Side-chain replacements in an antibody Fv against a yeast cytoplasmic thioredoxin

Target, a thioredoxin from Saccharomycetales: MAVTQIFSLPDFNEAITQKGVVVLDFYSPICAPCEVVSPLYEKLSQKYPDAKFYKINGYEEPGSSMQASINVVWWPTFVILVDGQEQWRAKIPNPPQQFPTQELDDNLSKIFS

Starting Fv: VH: EVQLQQSGPELVKPGASVKISCKASGYTFTWYSIHWVKQSHGKSLEWVGYTRPLSEKSGYNQKFKSKATLTLDNSSRTAYMELRSLTSEDSAVYYCVRDDVQKSGGPFAYWGQGTTLTVSS VL: DIKMTQSPSSMYASLGERVTITCKASQGSTIGFSWFQQKPGKSPKTLIYRASILEDGVPSRFSGSGSGQDYSLTISSLEYEDMGIYYCLQTGYNSATFGAGTKLELK

Computed backbone of the complex, before any changes:
Amino acid sequence: MAVTQIFSLPDFNEAITQKGVVVLDFYSPICAPCEVVSPLYEKLSQKYPDAKFYKINGYEEPGSSMQASINVVWWPTFVILVDGQEQWRAKIPNPPQQFPTQELDDNLSKIFS
Amino acid sequence: EVQLQQSGPELVKPGASVKISCKASGYTFTWYSIHWVKQSHGKSLEWVGYTRPLSEKSGYNQKFKSKATLTLDNSSRTAYMELRSLTSEDSAVYYCVRDDVQKSGGPFAYWGQGTTLTVSS
Amino acid sequence: DIKMTQSPSSMYASLGERVTITCKASQGSTIGFSWFQQKPGKSPKTLIYRASILEDGVPSRFSGSGSGQDYSLTISSLEYEDMGIYYCLQTGYNSATFGAGTKLELK
Repeated sequence: MAVTQIFSLPDFNEAITQKGVVVLDFYSPICAPCEVVSPLYEKLSQKYPDAKFYKINGYEEPGSSMQASINVVWWPTFVILVDGQEQWRAKIPNPPQQFPTQELDDNLSKIFS
Repeated sequence: EVQLQQSGPELVKPGASVKISCKASGYTFTWYSIHWVKQSHGKSLEWVGYTRPLSEKSGYNQKFKSKATLTLDNSSRTAYMELRSLTSEDSAVYYCVRDDVQKSGGPFAYWGQGTTLTVSS
Repeated sequence: DIKMTQSPSSMYASLGERVTITCKASQGSTIGFSWFQQKPGKSPKTLIYRASILEDGVPSRFSGSGSGQDYSLTISSLEYEDMGIYYCLQTGYNSATFGAGTKLELK
């Protein structure tokens, strides 16, 4: 139901290899667009209860190693995996667009249609 | 282009206060933090703290918490550092710096020109 | 509190020489580690971020390496324009610690 924060490499590896739809938000606590995105990402986790929503603080270890392992170099970055296979990712620009989670919502809608 | 324009040099007496300004242009002010850095004796660099325009929060290096007050004015796109109870040890060049945090730990990429503060009796 | 030990404090080097400057951070990570150059009368300029990534417009003779506590900046073949003071920096969530600087002078 709610967004789960990942704090360990084993939990990360379990999350990205599980069956079903997985959504990742790579963020930093010092990034202004991340502040705007956070509540919108939480709302999406409620809209799509059959997906598992995670967040990773990439500005500290082990989160910085997690984001490096899948070549994430920007905050915020969203990733969708289905059955352990990446289907989509996007960076959120600075300044963010008016509806910065719209593309994520659209992709999840297509997956669950 | 990104520019940070600081207020001019200050010559003040011990015990006084001073307020240094940093006016930003060439980007959307609310989306980037401004940091302050002290340079003593032309070499020693120390981080003073930051302001975050979007959240309107300030944070401080513990060493400077009783010395500095960091504020901002979003409408004028200006950050301020007030230094109080000045002594000769506060004589330095002070820089404002915009971060580039989107690059996942990107550098302090944009520096103001510096403001020289001289405290002498 | 991060302690930063930068070595050497100053050095003389000849044109074309390979130069290495080191920093040891008491607690560090590559994500927040960077190198700066400051020329006389100028503001500092970023050379390298995330320990090893060159900032745009920085010559390829500059390189950075390291992880954990130990970092180095290398100039593969020193040029006249490389004279100045070099600093390392480690940032955290609410922290930033500079090295004491290395003054690089022509021999």

The site includes the target's P29–V36 stretch, the G58–E61 loop, helical residues S64 and Q67, and the loops V72–W75 and N94–P96. Antibody residues are marked HC (heavy chain) or LC (light chain) and numbered sequentially along each chain, while unmarked residues belong to the target. All structures here are models, and computation, not experiment, decides whether a change helps, hurts or leaves binding alone.

1. The mutant combining HC S104V and LC Y93I outperforms the starting design in silico. In CDR-H3, HC S104 hydrogen-bonds to the backbone of V73 and W74. The valine makes a backbone-to-backbone hydrogen bond with V73 and packs against V73, W74 and W75, a hydrophobic patch that plausibly suits it. LC 93 trades contact with P29 for Y59. Neither replacement can be credited alone, and both are carried forward.

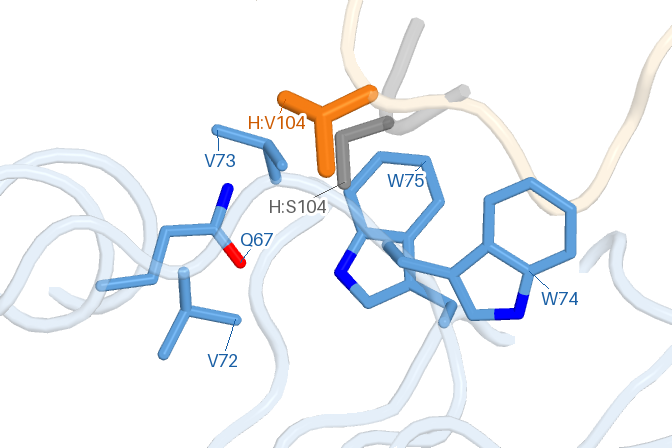
HC S104V beside target V73, W74 and W75, with the old side chain in gray, the new one in orange and target residues in blue. Each close-up shows one of several predicted models, with close polar atoms joined by dashes; the text counts only contacts that most of the models share.

2. With HC Q102K and LC I31V, predicted affinity falls far below that of the best design so far. HC Q102 normally lies against W74 and hydrogen-bonds to N94 and the W75 backbone, while LC I31 rests on Y59 and W75. The mutant cannot be placed reliably on the target, so its contacts are unknown. Exchanging a neutral amide for a charge may hurt, as may shortening the isoleucine.

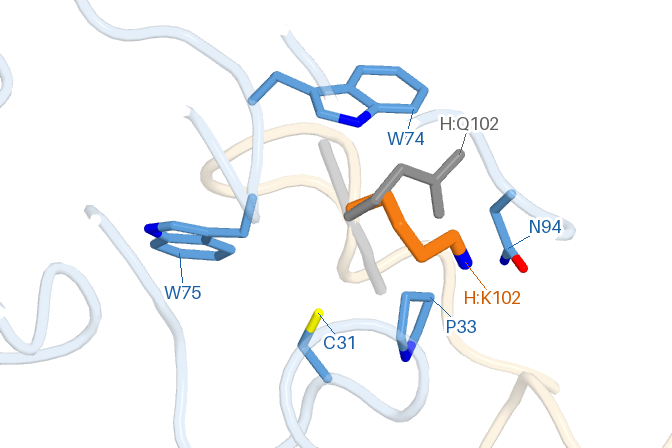
HC Q102K with target W74, W75 and N94.

3. HC L54R is predicted to improve binding. The leucine in CDR-H2 packs against A32, whereas the arginine only grazes A32, E35 and V36. A positive charge near acidic E35 could be favorable, but no salt bridge appears, and the contacts do not really explain the gain. This mutant becomes the best design so far.

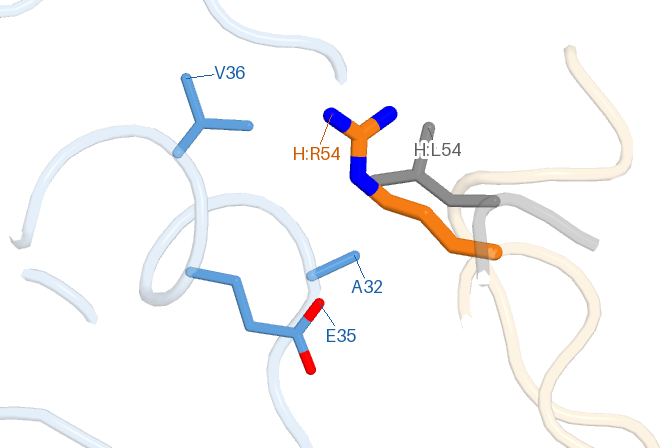
HC L54R near target A32, E35 and V36.

4. Predicted affinity decreases with HC V101P. The valine covers both I30 and C31, and the proline keeps only I30. Proline also restricts the backbone and removes its NH, which may suit CDR-H3 poorly here. Extra packing of HC W31 on N94 and HC Q102 on P33 does not compensate, so the valine stays.

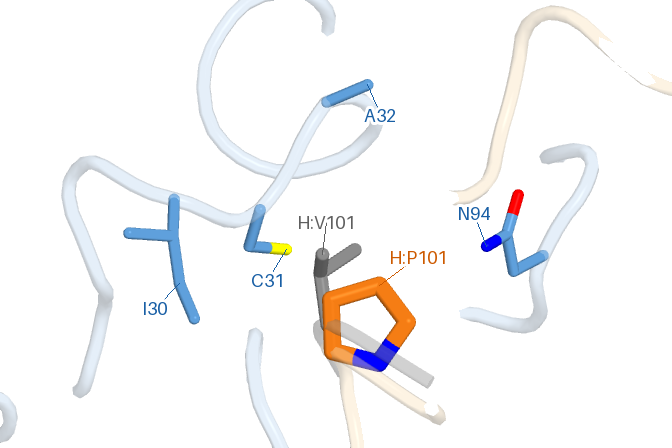
HC V101P with target I30, C31 and A32.

5. LC G92L is inferior by the score. The glycine's backbone hydrogen-bonds to Y59, a residue the leucine hardly reaches. LC T91 picks up a bond to Y59, but LC T30 loses its bonds to E61 and S64, and HC K103 leaves W74. A side chain at LC 92 may disturb how the neighboring loops sit, and the glycine is retained.

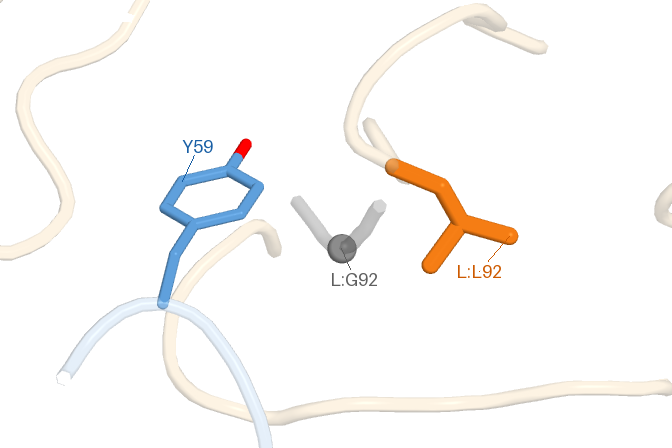
LC G92L next to target Y59.

6. HC R52Y underperforms in silico. The arginine forms a salt bridge with E35 and a hydrogen bond to the P29 backbone. The tyrosine looks well connected, packing on I30, C31 and E35 and hydrogen-bonding to E35 and the backbone of C31 and A32. It is uncharged, however, and HC V101 loses contact with I30. The charge pair may be worth more than the new contacts, and the arginine is kept.

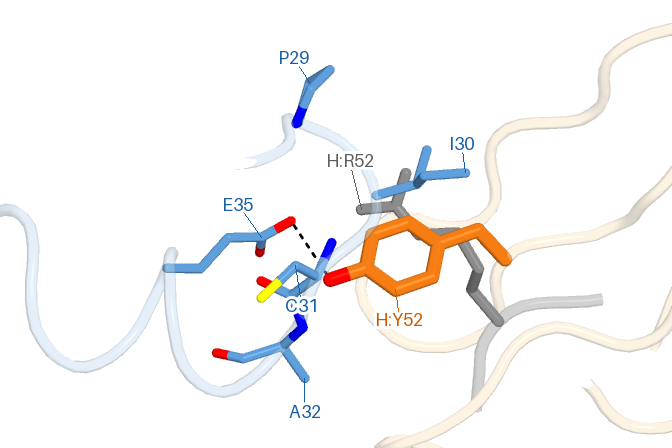
HC R52Y among target P29, I30, C31, A32 and E35.

7. For HC G105V, predicted affinity falls sharply. The glycine only brushes W75, while the valine packs against both Y59 and W75. Next door, though, HC V104 loses its backbone bond to V73 and its contact with Q67. The added bulk probably shifts CDR-H3, and even a new salt bridge from HC R54 to E35 does not rescue the mutant.

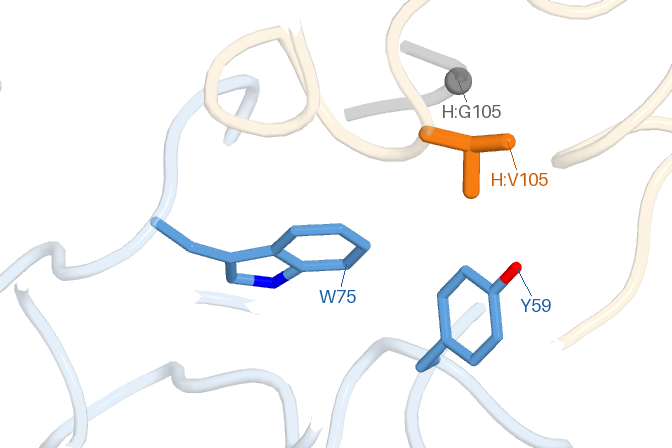
HC G105V with target Y59 and W75.

8. HC D99S is predicted to impair binding severely. The aspartate makes only marginal contact with I30, and the serine has no consistent contact at all. HC Q102 loses its hydrogen bond to N94, but direct contacts hardly account for so large a drop. The aspartate may help hold CDR-H3 in shape, and it stays.

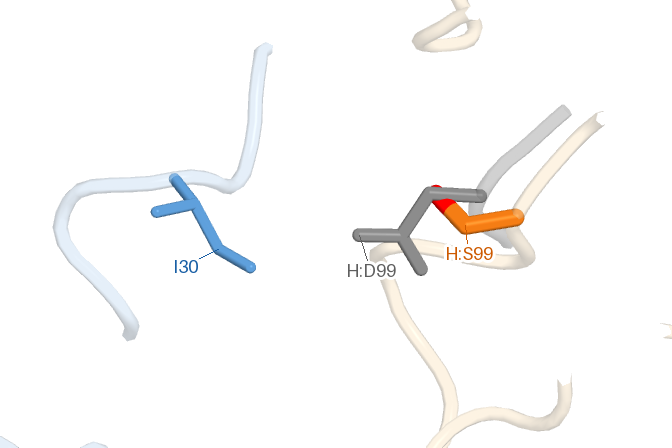
HC D99S near target I30.

9. Pairing HC V101W with HC V104Y gives a mutant that is far inferior by the score. The valines fit against I30 and C31 on one side and Q67 and V73–W75 on the other. With aromatics in their place, the model finds no dependable binding arrangement. Crowding is a reasonable guess, though it cannot be assigned to either ring.

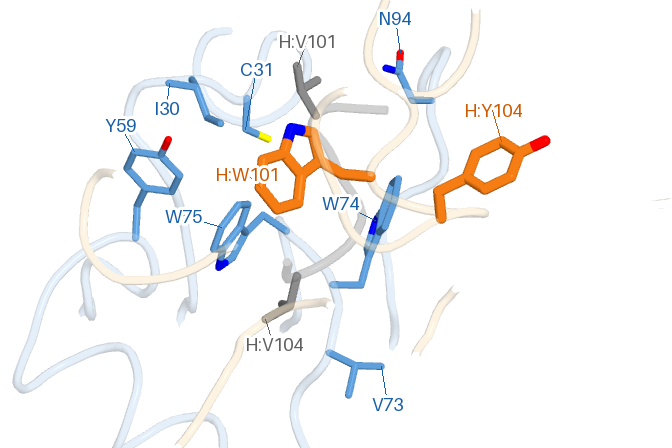
HC V101W and HC V104Y with target I30, C31, V73, W74 and W75.

10. Predicted affinity decreases when HC V104Y is combined with LC G92F. The tyrosine keeps the backbone bond to V73 and adds hydrogen bonding to S64, but gives up the valine's packing on W74. The phenylalanine loses the glycine's bond to Y59, and LC T30 lets go of E61 and S64. These light-chain losses echo mutant 5, so LC G92F may contribute. Neither replacement is kept.

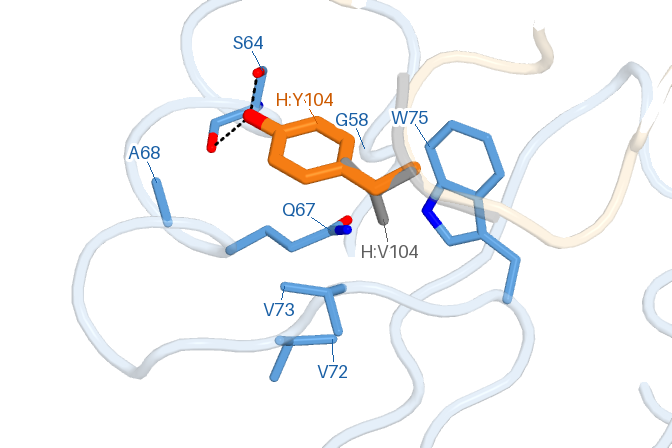
HC V104Y with target S64, Q67, V73 and W75.

11. HC W31H together with HC R54V underperforms by a wide margin in silico. The tryptophan in CDR-H1 spans a largely nonpolar surface formed by A32, P33, V36, P95 and P96. The smaller histidine reaches only A32 and N94, and the valine at HC 54 just skims E35. Lost tryptophan packing is the likelier cause, although the arginine that helped in mutant 3 is gone too.

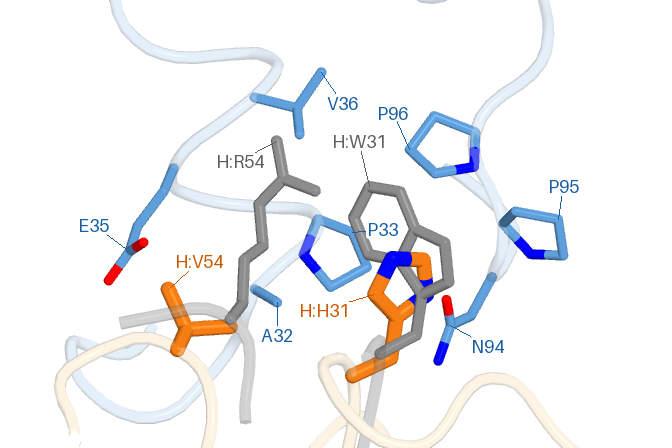
HC W31H and HC R54V with target A32, P33, E35, V36 and N94–P96.

12. Predicted affinity rises with HC S33N and HC K57R. The serine has no lasting target contact, whereas the longer asparagine hydrogen-bonds to the I30 backbone. HC R52 also gains packing on I30, and HC R54 on A32. Neither lysine nor arginine at HC 57 engages the target steadily, which points toward the asparagine without isolating it. Both replacements enter the best design so far.

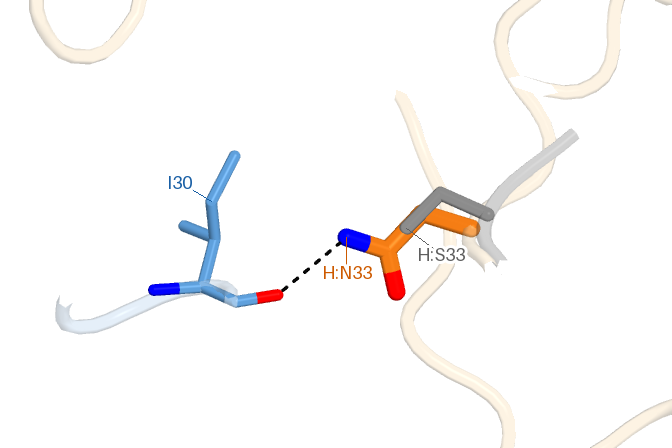
HC S33N beside target I30.

13. The combination of HC V101F and LC G92R is predicted to impair binding greatly. Like the earlier proline, the phenylalanine holds I30 but loses C31. The arginine's backbone hydrogen-bonds to Y59, which the glycine by now touches only lightly, so that bond is evidently not sufficient. HC W31 and HC R54 both come off A32, suggesting that the added bulk displaces the Fv.

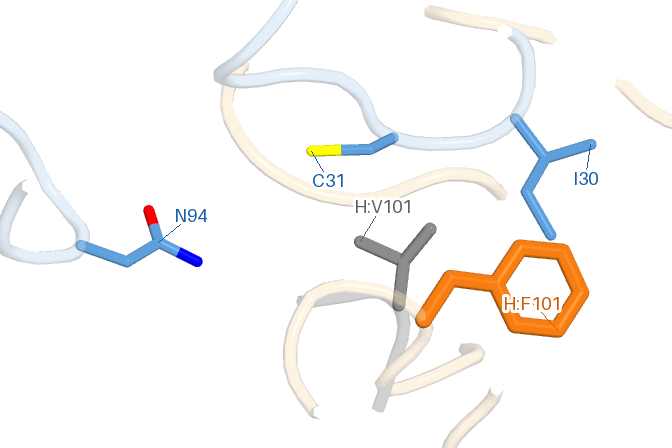
HC V101F with target I30, C31 and N94.

14. HC R54L with HC V104P leaves predicted affinity about level. The leucine packs on A32 and E35, where the arginine lay on A32 and V36. The proline retains V73 and W75 but loses Q67, W74 and the backbone bond to V73. HC R52 also loses its salt bridge, while HC G105 and LC T91 gain hydrogen bonds to Y59. These changes may offset each other, and the best design so far stands.

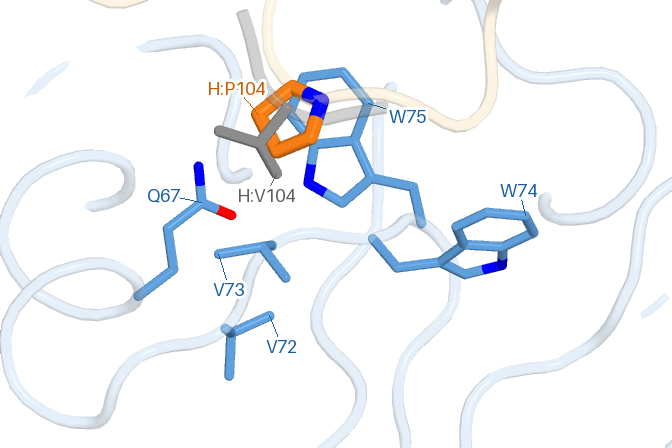
HC V104P with target Q67, V73, W74 and W75.

15. With HC V104Y and LC I93F, predicted affinity decreases steeply. The tyrosine again gains hydrogen bonding to S64 at the expense of packing on W74. LC I93 lies against Y59 and E60, whereas the phenylalanine keeps Y59 but swaps E60 for P29. These modest shifts do not clearly explain the size of the loss, and either aromatic could be responsible.

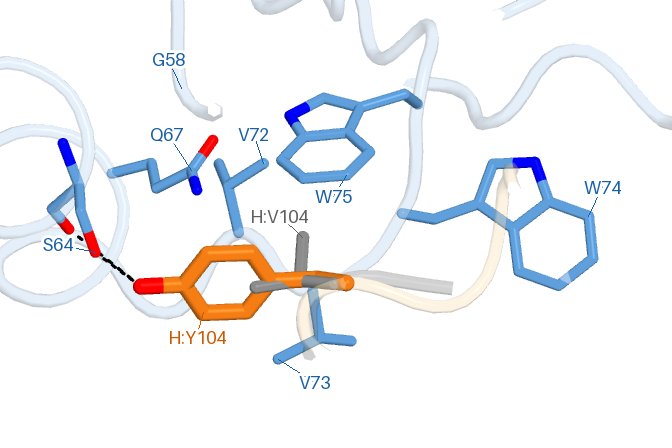
HC V104Y with target S64, Q67 and V73–W75.

The best design overall is mutant 12, which far outperforms the start in silico and has a confidently modelled interface. It carries HC S33N, HC L54R, HC K57R, HC S104V and LC Y93I.

Final Fv: VH: EVQLQQSGPELVKPGASVKISCKASGYTFTWYNIHWVKQSHGKSLEWVGYTRPRSERSGYNQKFKSKATLTLDNSSRTAYMELRSLTSEDSAVYYCVRDDVQKVGGPFAYWGQGTTLTVSS VL: DIKMTQSPSSMYASLGERVTITCKASQGSTIGFSWFQQKPGKSPKTLIYRASILEDGVPSRFSGSGSGQDYSLTISSLEYEDMGIYYCLQTGINSATFGAGTKLELK

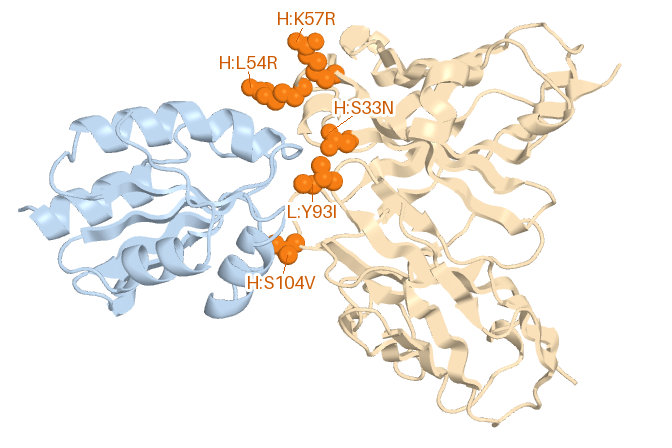
The whole final complex, with the target in pale blue, the Fv in pale orange and the side chains that differ from the start as orange spheres.

For this target, the predictions favor a broad aromatic at HC 31 over A32, P33, V36, P95 and P96, and arginines near E35, with HC R52 making the salt bridge and HC R54 alongside. Asparagine at HC 33 appears useful for reaching the I30 backbone. In CDR-H3, they favor valine at HC 101 against I30 and C31, glutamine at HC 102 bonding to N94 and the W75 backbone, and a compact nonpolar residue at HC 104 against V73–W75. Isoleucines at LC 31 and LC 93 cover Y59 and E60. Several of these preferences rest only on paired replacements.

The predictions also favor keeping HC D99, HC G105 and LC G92, despite their slight contact with the target. Avoid adding bulk at those glycines, proline at HC 101, and aromatics at HC 101 or HC 104, although those rings were only tried alongside other changes. Extra contacts from a larger side chain are a poor guide here, since they often come at the cost of ones the loops already make.